# Shaping a minibinder against EhpN

Let's begin with a methionine. It sits on a helix of EhpN, a protein from Enterobacterales, with isoleucines nearby and an aspartate one turn along. This is the site our 92-residue minibinder addresses. All the structures and binding effects we discuss are computed, and none is measured.

The target: MECKQKGHQVIVEEIKYMLKEMDVRMDDNFTDLGGNSIMAMIITDNLQKKYSINIELAQLLGSKIGEIELKPLGK

The starting binder: NIFSMYSILEIIQALLRVMKKSSKKVAKRVVKDVMDMVKKAKDDDDDESEKLKLFKQILKIIMDHLDKGDSDDDESKFDRKVAKKLDKLKSA

Co-folded model of the target and the binder:
Amino acid sequence: MECKQKGHQVIVEEIKYMLKEMDVRMDDNFTDLGGNSIMAMIITDNLQKKYSINIELAQLLGSKIGEIELKPLGK
Amino acid sequence: NIFSMYSILEIIQALLRVMKKSSKKVAKRVVKDVMDMVKKAKDDDDDESEKLKLFKQILKIIMDHLDKGDSDDDESKFDRKVAKKLDKLKSA
């Protein structure tokens, strides 16, 4: 439970940085905030490389931020 | 402008990862959005824009691959085409 909330908070912070927007919430949709597919691609890539969080690009584009499924890299 | 935050090489590498992880429909959407962004970029061309020319060529190779039906042989040809252009891009 807490790992999911920490992972989603990381996603929120990446979105804030990408959009230069301070008001990003778990019930927001990334594209409604002005995100596009290029930004979503880069955020997804950064989450995997920097934080070992794997998400579906389609979910970032179409789901509420708090509803995105988090898949850590297996070890 | 995403190019102010990320290099052309980084964008291409991310595109290649998207192609492996996502459906062709999603990958085509991303590649199309990149192509549209490049088209909107200012065209103050000089000979020093070789990196941009290579980027456009790589985008076309990716989109052509996504538009085709798939076979394993086509995947090998695609990989070689992209690697050749990436080598030139790294040298530019």
């Amino acid at each position: 439970m807490e790992c999911k909330q920490k992972g989603h908070q990381v996603i929120v912070e990446e979105i804030k940085y990408m959009l230069k927007e301070m008001d990003v919430r778990m019930d927001d949709n990334f594209t409604d905030l002005g995100g596009n597919s290029i930004m979503a691609m880069i955020i997804t890539d950064n989450l995997q490389k920097k934080y070992s969080i794997n998400i579906e690009l389609a979910q970032l584009l179409g789901s509420k931020i708090g509803e995105i499924e988090l898949k850590p890299l297996g070890k | 402008n995403i190019f102010s935050m990320y290099s052309i090489l980084e964008i291409i590498q991310a595109l290649l990862r998207v192609m492996k992880k996502s459906s062709k429909k999603v990958a085509k959407r991303v590649v199309k959005d990149v192509m549209d962004m490049v088209k909107k970029a200012k065209d103050d061309d000089d000979d020093e824009s070789e990196k941009l020319k290579l980027f456009k060529q790589i985008l076309k190779i990716i989109m052509d691959h996504l538009d085709k039906g798939d076979s394993d042989d086509d995947e090998s040809k695609f990989d070689r085409k992209v690697a050749k252009k990436l080598d030139k891009l790294k040298s530019a």

That methionine is target M41, surrounded by binder A14, L15 and V18 from helix 1 and V30 from helix 2. The binder's opening loop covers target M18, I38 and I42, while binder R17 forms a salt bridge with target D45. Each design is built on the best so far, which we call the baseline.

## M5L, Y6Q and I11L

In silico, affinity declines with M5L, Y6Q and I11L, so the baseline stays. Binder M5 normally rests on target Y17 and M18, while binder Y6 covers target M18 and I42 and hydrogen-bonds to N46. Binder I11 only grazes target M41. Losing the ring may matter, but the variant has no reliable pose to check.

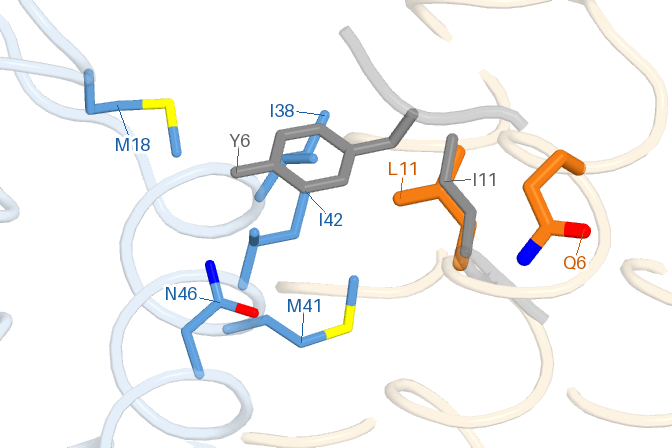
Y6Q and I11L laid onto the earlier pose, with old side chains gray, new ones orange, and target M18, I38, M41, I42 and N46 blue. Each close-up shows one of several predicted models, with close polar atoms joined by dashes; the description keeps to bonds found in a majority of the models.

## I2L, V18A, K21R and D33G

Consider I2L, V18A, K21R and D33G, which together leave predicted binding about level and are not kept. Binder position 2 loses target M18, position 18 loses target L57, and glycine gives up the hydrogen bond to target S37. Binder R21 moves lysine's hydrogen bond from target Q48 to N54 while leaning on Q48, perhaps offsetting those losses.

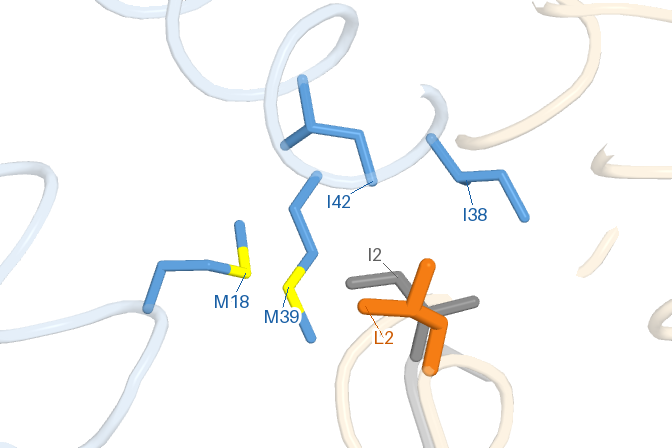
I2L beside target M18, I38, M39 and I42.

## I11T and L15S

Per the model, I11T with L15S probably lowers affinity, and we drop both. Binder L15 lies against target M41, which binder I11 just brushes. The variant cannot be placed with confidence, but smaller, polar side chains plausibly make a poor cover for a greasy methionine.

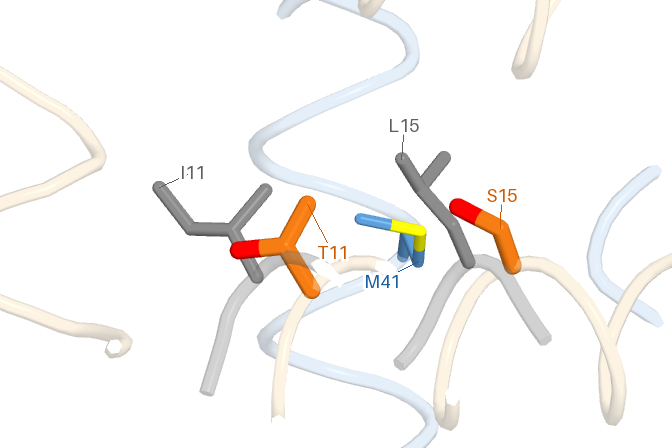
L15S and I11T beside target M41.

## Y6E and R29K

A quick look at Y6E with R29K: the pair seems to hurt predicted binding, so the baseline holds. No dependable pose emerges. Binder R29 hardly reaches target S37, and lysine preserves its charge, so suspicion falls on glutamate replacing a ring beside nonpolar target M18 and I42.

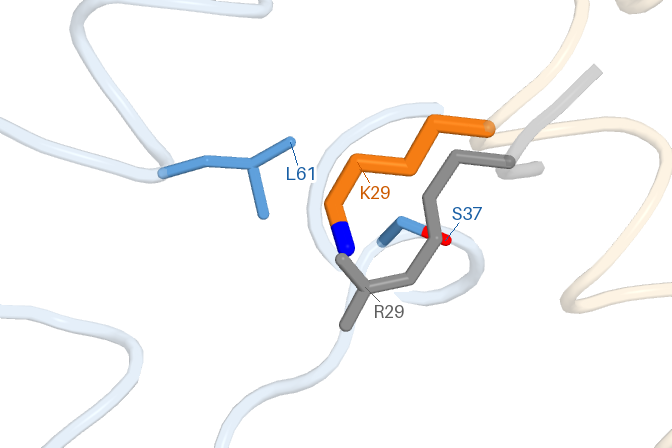
R29K near target S37 and L61.

## S22Q and V26S

The form with S22Q and V26S is predicted to grip more tightly and becomes the baseline. In the loop after helix 1, binder S22 only skims target L57. The longer glutamine presses against it and hydrogen-bonds to the backbone of target I55 and L57. Binder S26 still meets L57, and binder V30 takes over from V18 there. The backbone bonds are a likely explanation, though neither replacement is tested alone.

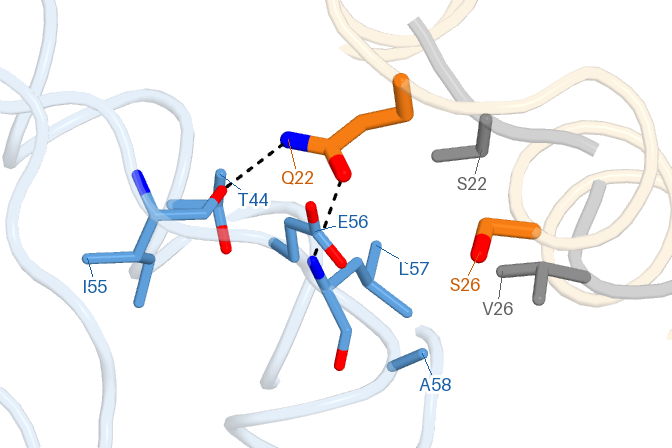
S22Q and V26S beside target I55, E56, L57 and A58.

## Y6R, Q22A and V34P

Computed affinity falls sharply with Y6R, Q22A and V34P, and none is retained. Without a trustworthy pose, we reason from chemistry. Arginine brings charge to target I42, alanine cannot make glutamine's hydrogen bonds, and proline may distort binder helix 2 where it meets target I38.

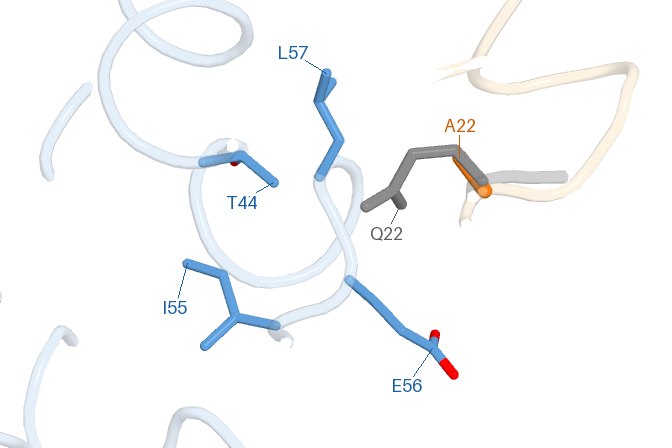
Q22A laid onto the earlier pose, near target T44, I55, E56 and L57.

## I2L, Y6F and V34L

Now take I2L, Y6F and V34L, which improve modelled binding and carry forward. In the baseline, binder Y6 contacts target I42 but no longer bonds to N46. Phenylalanine sheds the hydroxyl and reaches both target M18 and I42. Both leucines keep their predecessors' contact with target I38. Elsewhere, binder V18 gains target D45 and binder A14 loses target M41. A snugger nonpolar fit may explain the shared gain.

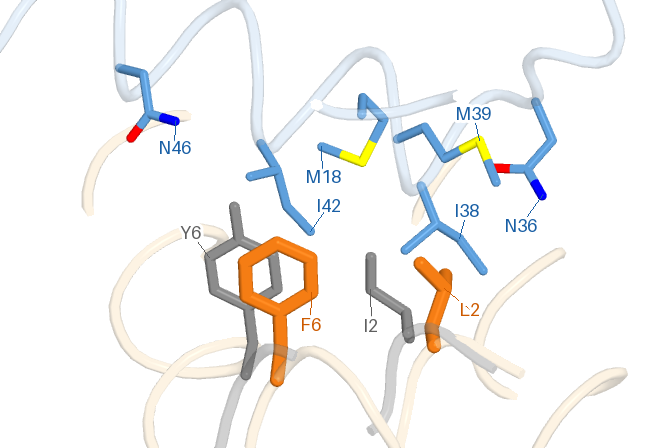
I2L and Y6F beside target M18, I38, M39 and I42.

## K42L, S49K, A83N and K88E

According to the model, K42L, S49K, A83N and K88E probably boost affinity, giving us a new baseline. These positions lie in binder helices 2, 3 and 4, and none steadily touches the target before or after. The contacts do not explain this result.

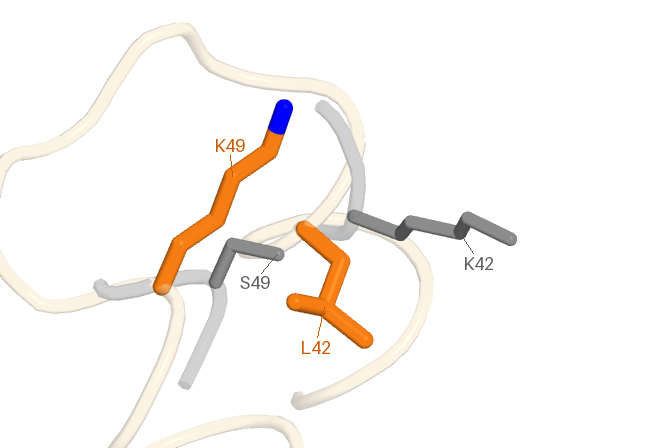
K42L and S49K, with no target residue close enough to draw.

## R29L, K53N and S76A

Briefly, R29L, K53N and S76A seem neutral for predicted binding, and the baseline stands. Binder R29 rests on target L61, whereas leucine meets target S37, possibly an even trade. The other replacements make no lasting target contact.

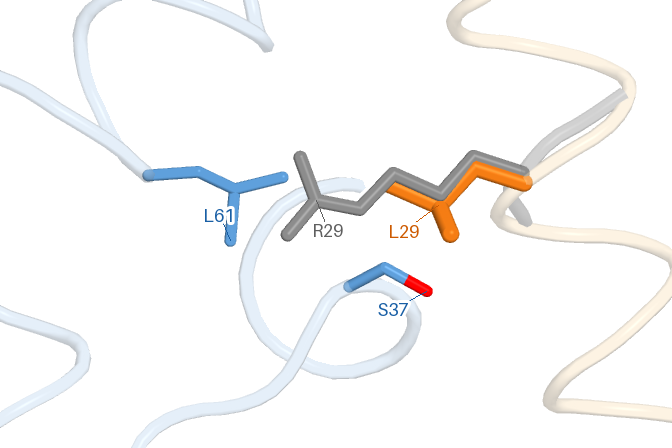
R29L near target S37 and L61.

## I11L, V18L, K21R and K40R

With I11L, V18L, K21R and K40R, the binder is expected to hold on more tightly, and we keep all four. Binder L18 stays on target M41 and binder A14 returns to it, while both leave target D45. Binder L11 lightly brushes target I38, M41 and I42, binder R21 keeps target Q48, and position 40 has no steady partner. Better enclosure of the methionine is one possible reading.

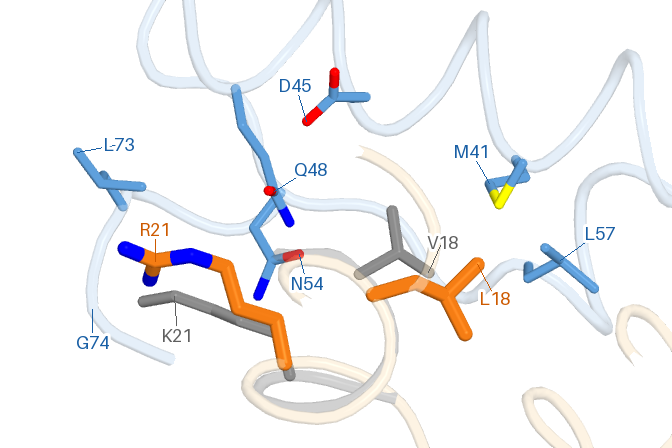
V18L and K21R near target M41, D45, Q48 and L57.

## F6I, L15Q and M37I

In silico, F6I, L15Q and M37I send affinity far below the baseline, which remains. No convincing pose is found. The binder loses its ring at target M18 and I42, puts an amide beside target M41, and swaps a flexible chain for a branched one at target I38. Any of these could contribute.

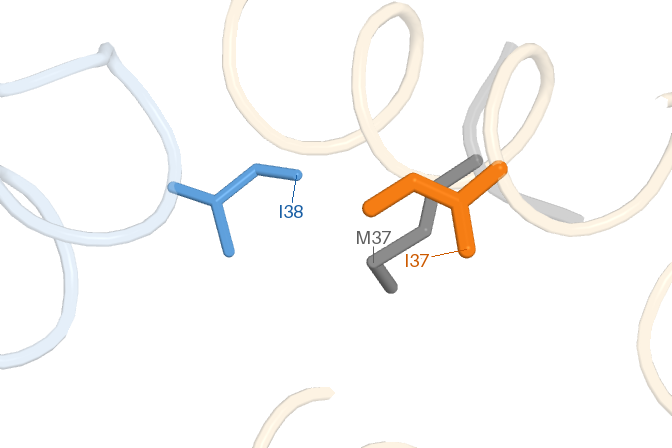
M37I laid onto the earlier pose, beside target I38.

## R29L and K56L

Consider R29L with K56L, which leaves computed binding much as it is, so neither is adopted. Binder position 29 again trades target L61 for S37, and binder position 56 has no steady contact either way. Arginine appears dispensable at 29.

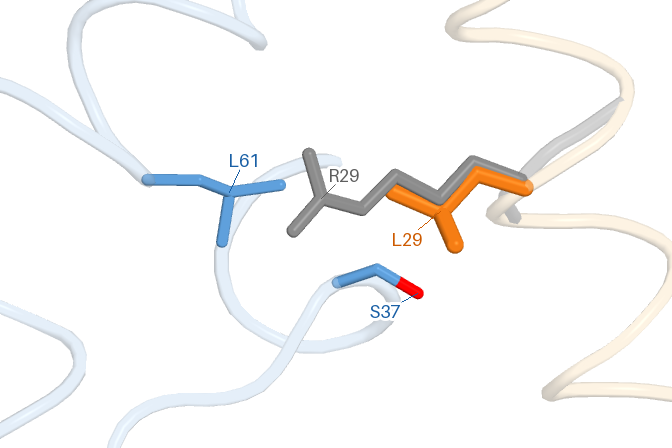
R29L beside target S37 and L61.

## R21H, Q22W, S26W and M37L

Per the model, R21H, Q22W, S26W and M37L probably lower affinity greatly, and we set them aside. The tryptophans do find partners: binder W22 meets target M41 and L57, and binder W26 spans target L57, A58 and L61. Binder L37 keeps target I38. But the backbone hydrogen bonds vanish, and binder H21, R29 and V30 lose target Q48, L61 and M41, respectively. Added bulk apparently cannot repay those losses.

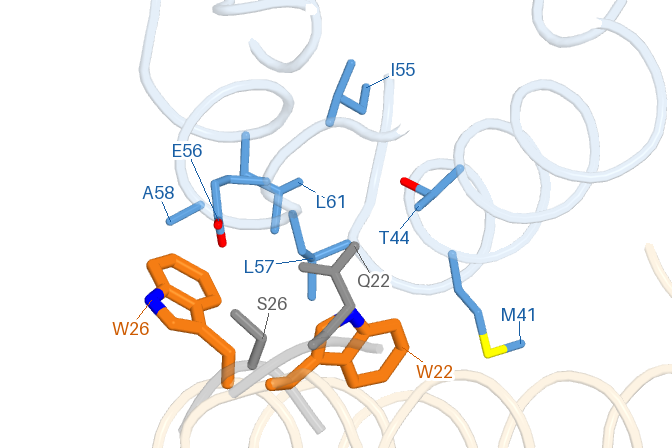
Q22W and S26W near target M41, L57, A58 and L61.

## L2R, L15E, R17I and Q22M

A quick pass on L2R, L15E, R17I and Q22M: predicted binding seems to suffer badly, and the baseline is unchanged. The pose is uncertain, but charges replace the leucines facing target I38, M39 and M41. Isoleucine also cannot form the salt bridge to target D45, and methionine lacks glutamine's hydrogen-bonding amide.

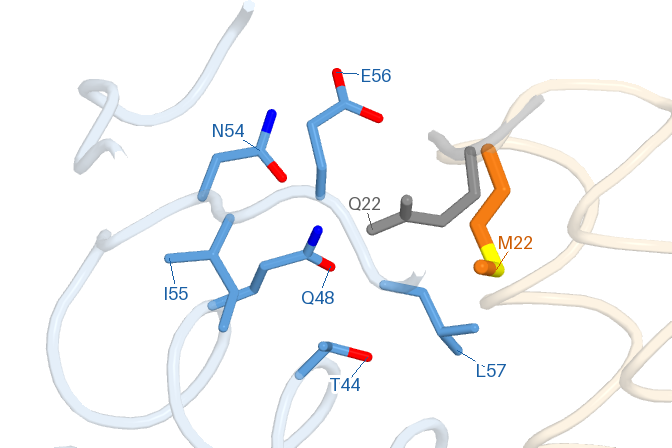
Q22M laid onto the earlier pose, near target I55, E56 and L57.

## L2Q, S26F and R29Y

The L2Q, S26F and R29Y form is predicted to grip far less tightly and is not kept. Binder F26 adds target A58 and L61, while binder L11 and L18 gain target I42 and L57, respectively. Yet binder Q2 lets go of target I38 and M39, and binder Y29 leaves target L61, merely grazing S37. A loosened opening loop or awkward bulk at 26 may outweigh the new contacts.

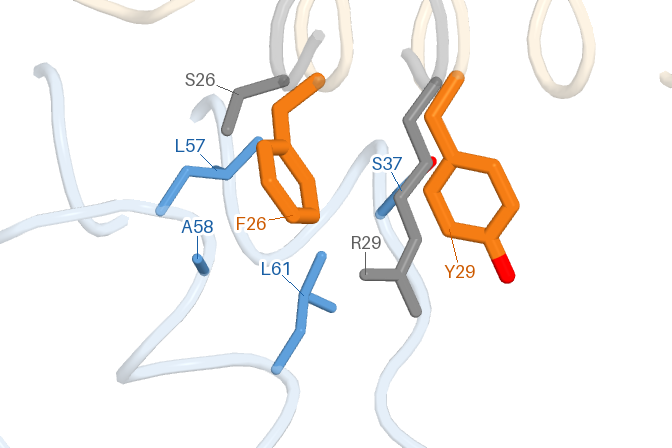
S26F and R29Y near target S37, L57, A58 and L61.

## R17N, L18N, Q22F and D33E

Computed affinity drops steeply with R17N, L18N, Q22F and D33E, so the baseline stays. With no reliable pose, we can only infer why. The asparagines remove the charge facing target D45 and nonpolar cover for M41. Phenylalanine cannot make glutamine's backbone bonds, and the longer glutamate may misalign with target S37.

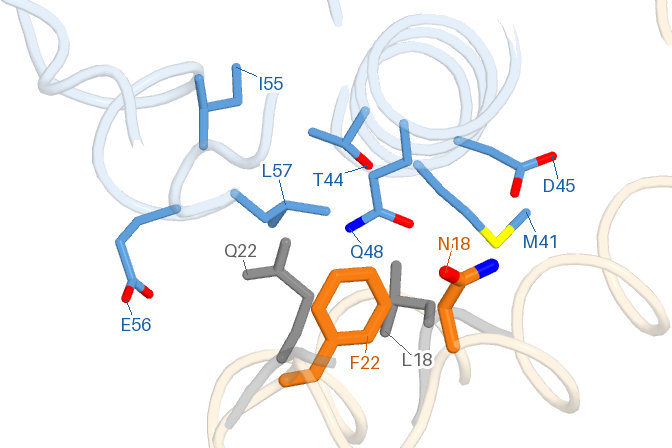
Q22F and L18N laid onto the earlier pose, near target M41, D45, I55 and L57.

## What EhpN wants from a binder

The best design carries I2L, Y6F, I11L, V18L, K21R, S22Q, V26S, V34L, K40R, K42L, S49K, A83N and K88E. It is predicted to bind far better than the start, with a confidently modelled interface.

Its sequence: NLFSMFSILELIQALLRLMKRQSKKSAKRVVKDLMDMVKRALDDDDDEKEKLKLFKQILKIIMDHLDKGDSDDDESKFDRKVNKKLDELKSA

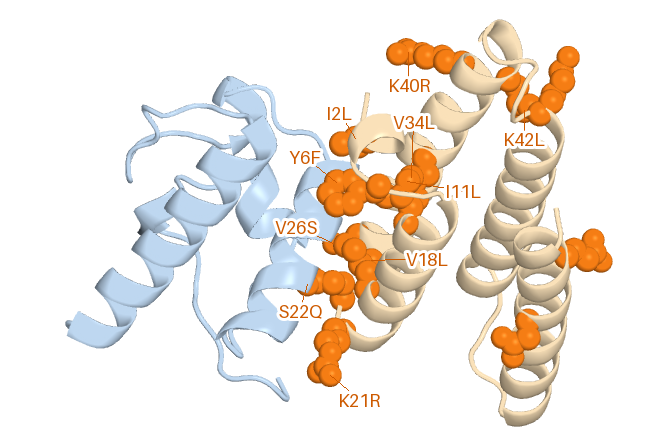
The final complex, with the target pale blue, the binder pale orange, and side chains that differ from the start as orange spheres.

The predictions favor nonpolar cover for target M41, from binder A14, L15, L18 and V30, and for target I38, from binder L2, L34 and M37. They also favor an aromatic ring at binder position 6, against target M18 and I42.

Around that core, they favor well-placed polar groups: binder Q22 bonding to the backbone of target I55 and L57, a small S26 near it, and binder R17 pairing with target D45. Binder R21 meets target Q48 and binder D33 bonds to target S37, though one design loses that bond at no net predicted cost.

Because the replacements come in groups, single-position lessons remain inferences. Still, the predictions argue against polar or charged residues at binder positions 2 and 15, losing the ring at 6, removing the charge at 17, giving up glutamine at 22, large aromatics at 26, and proline within helix 2.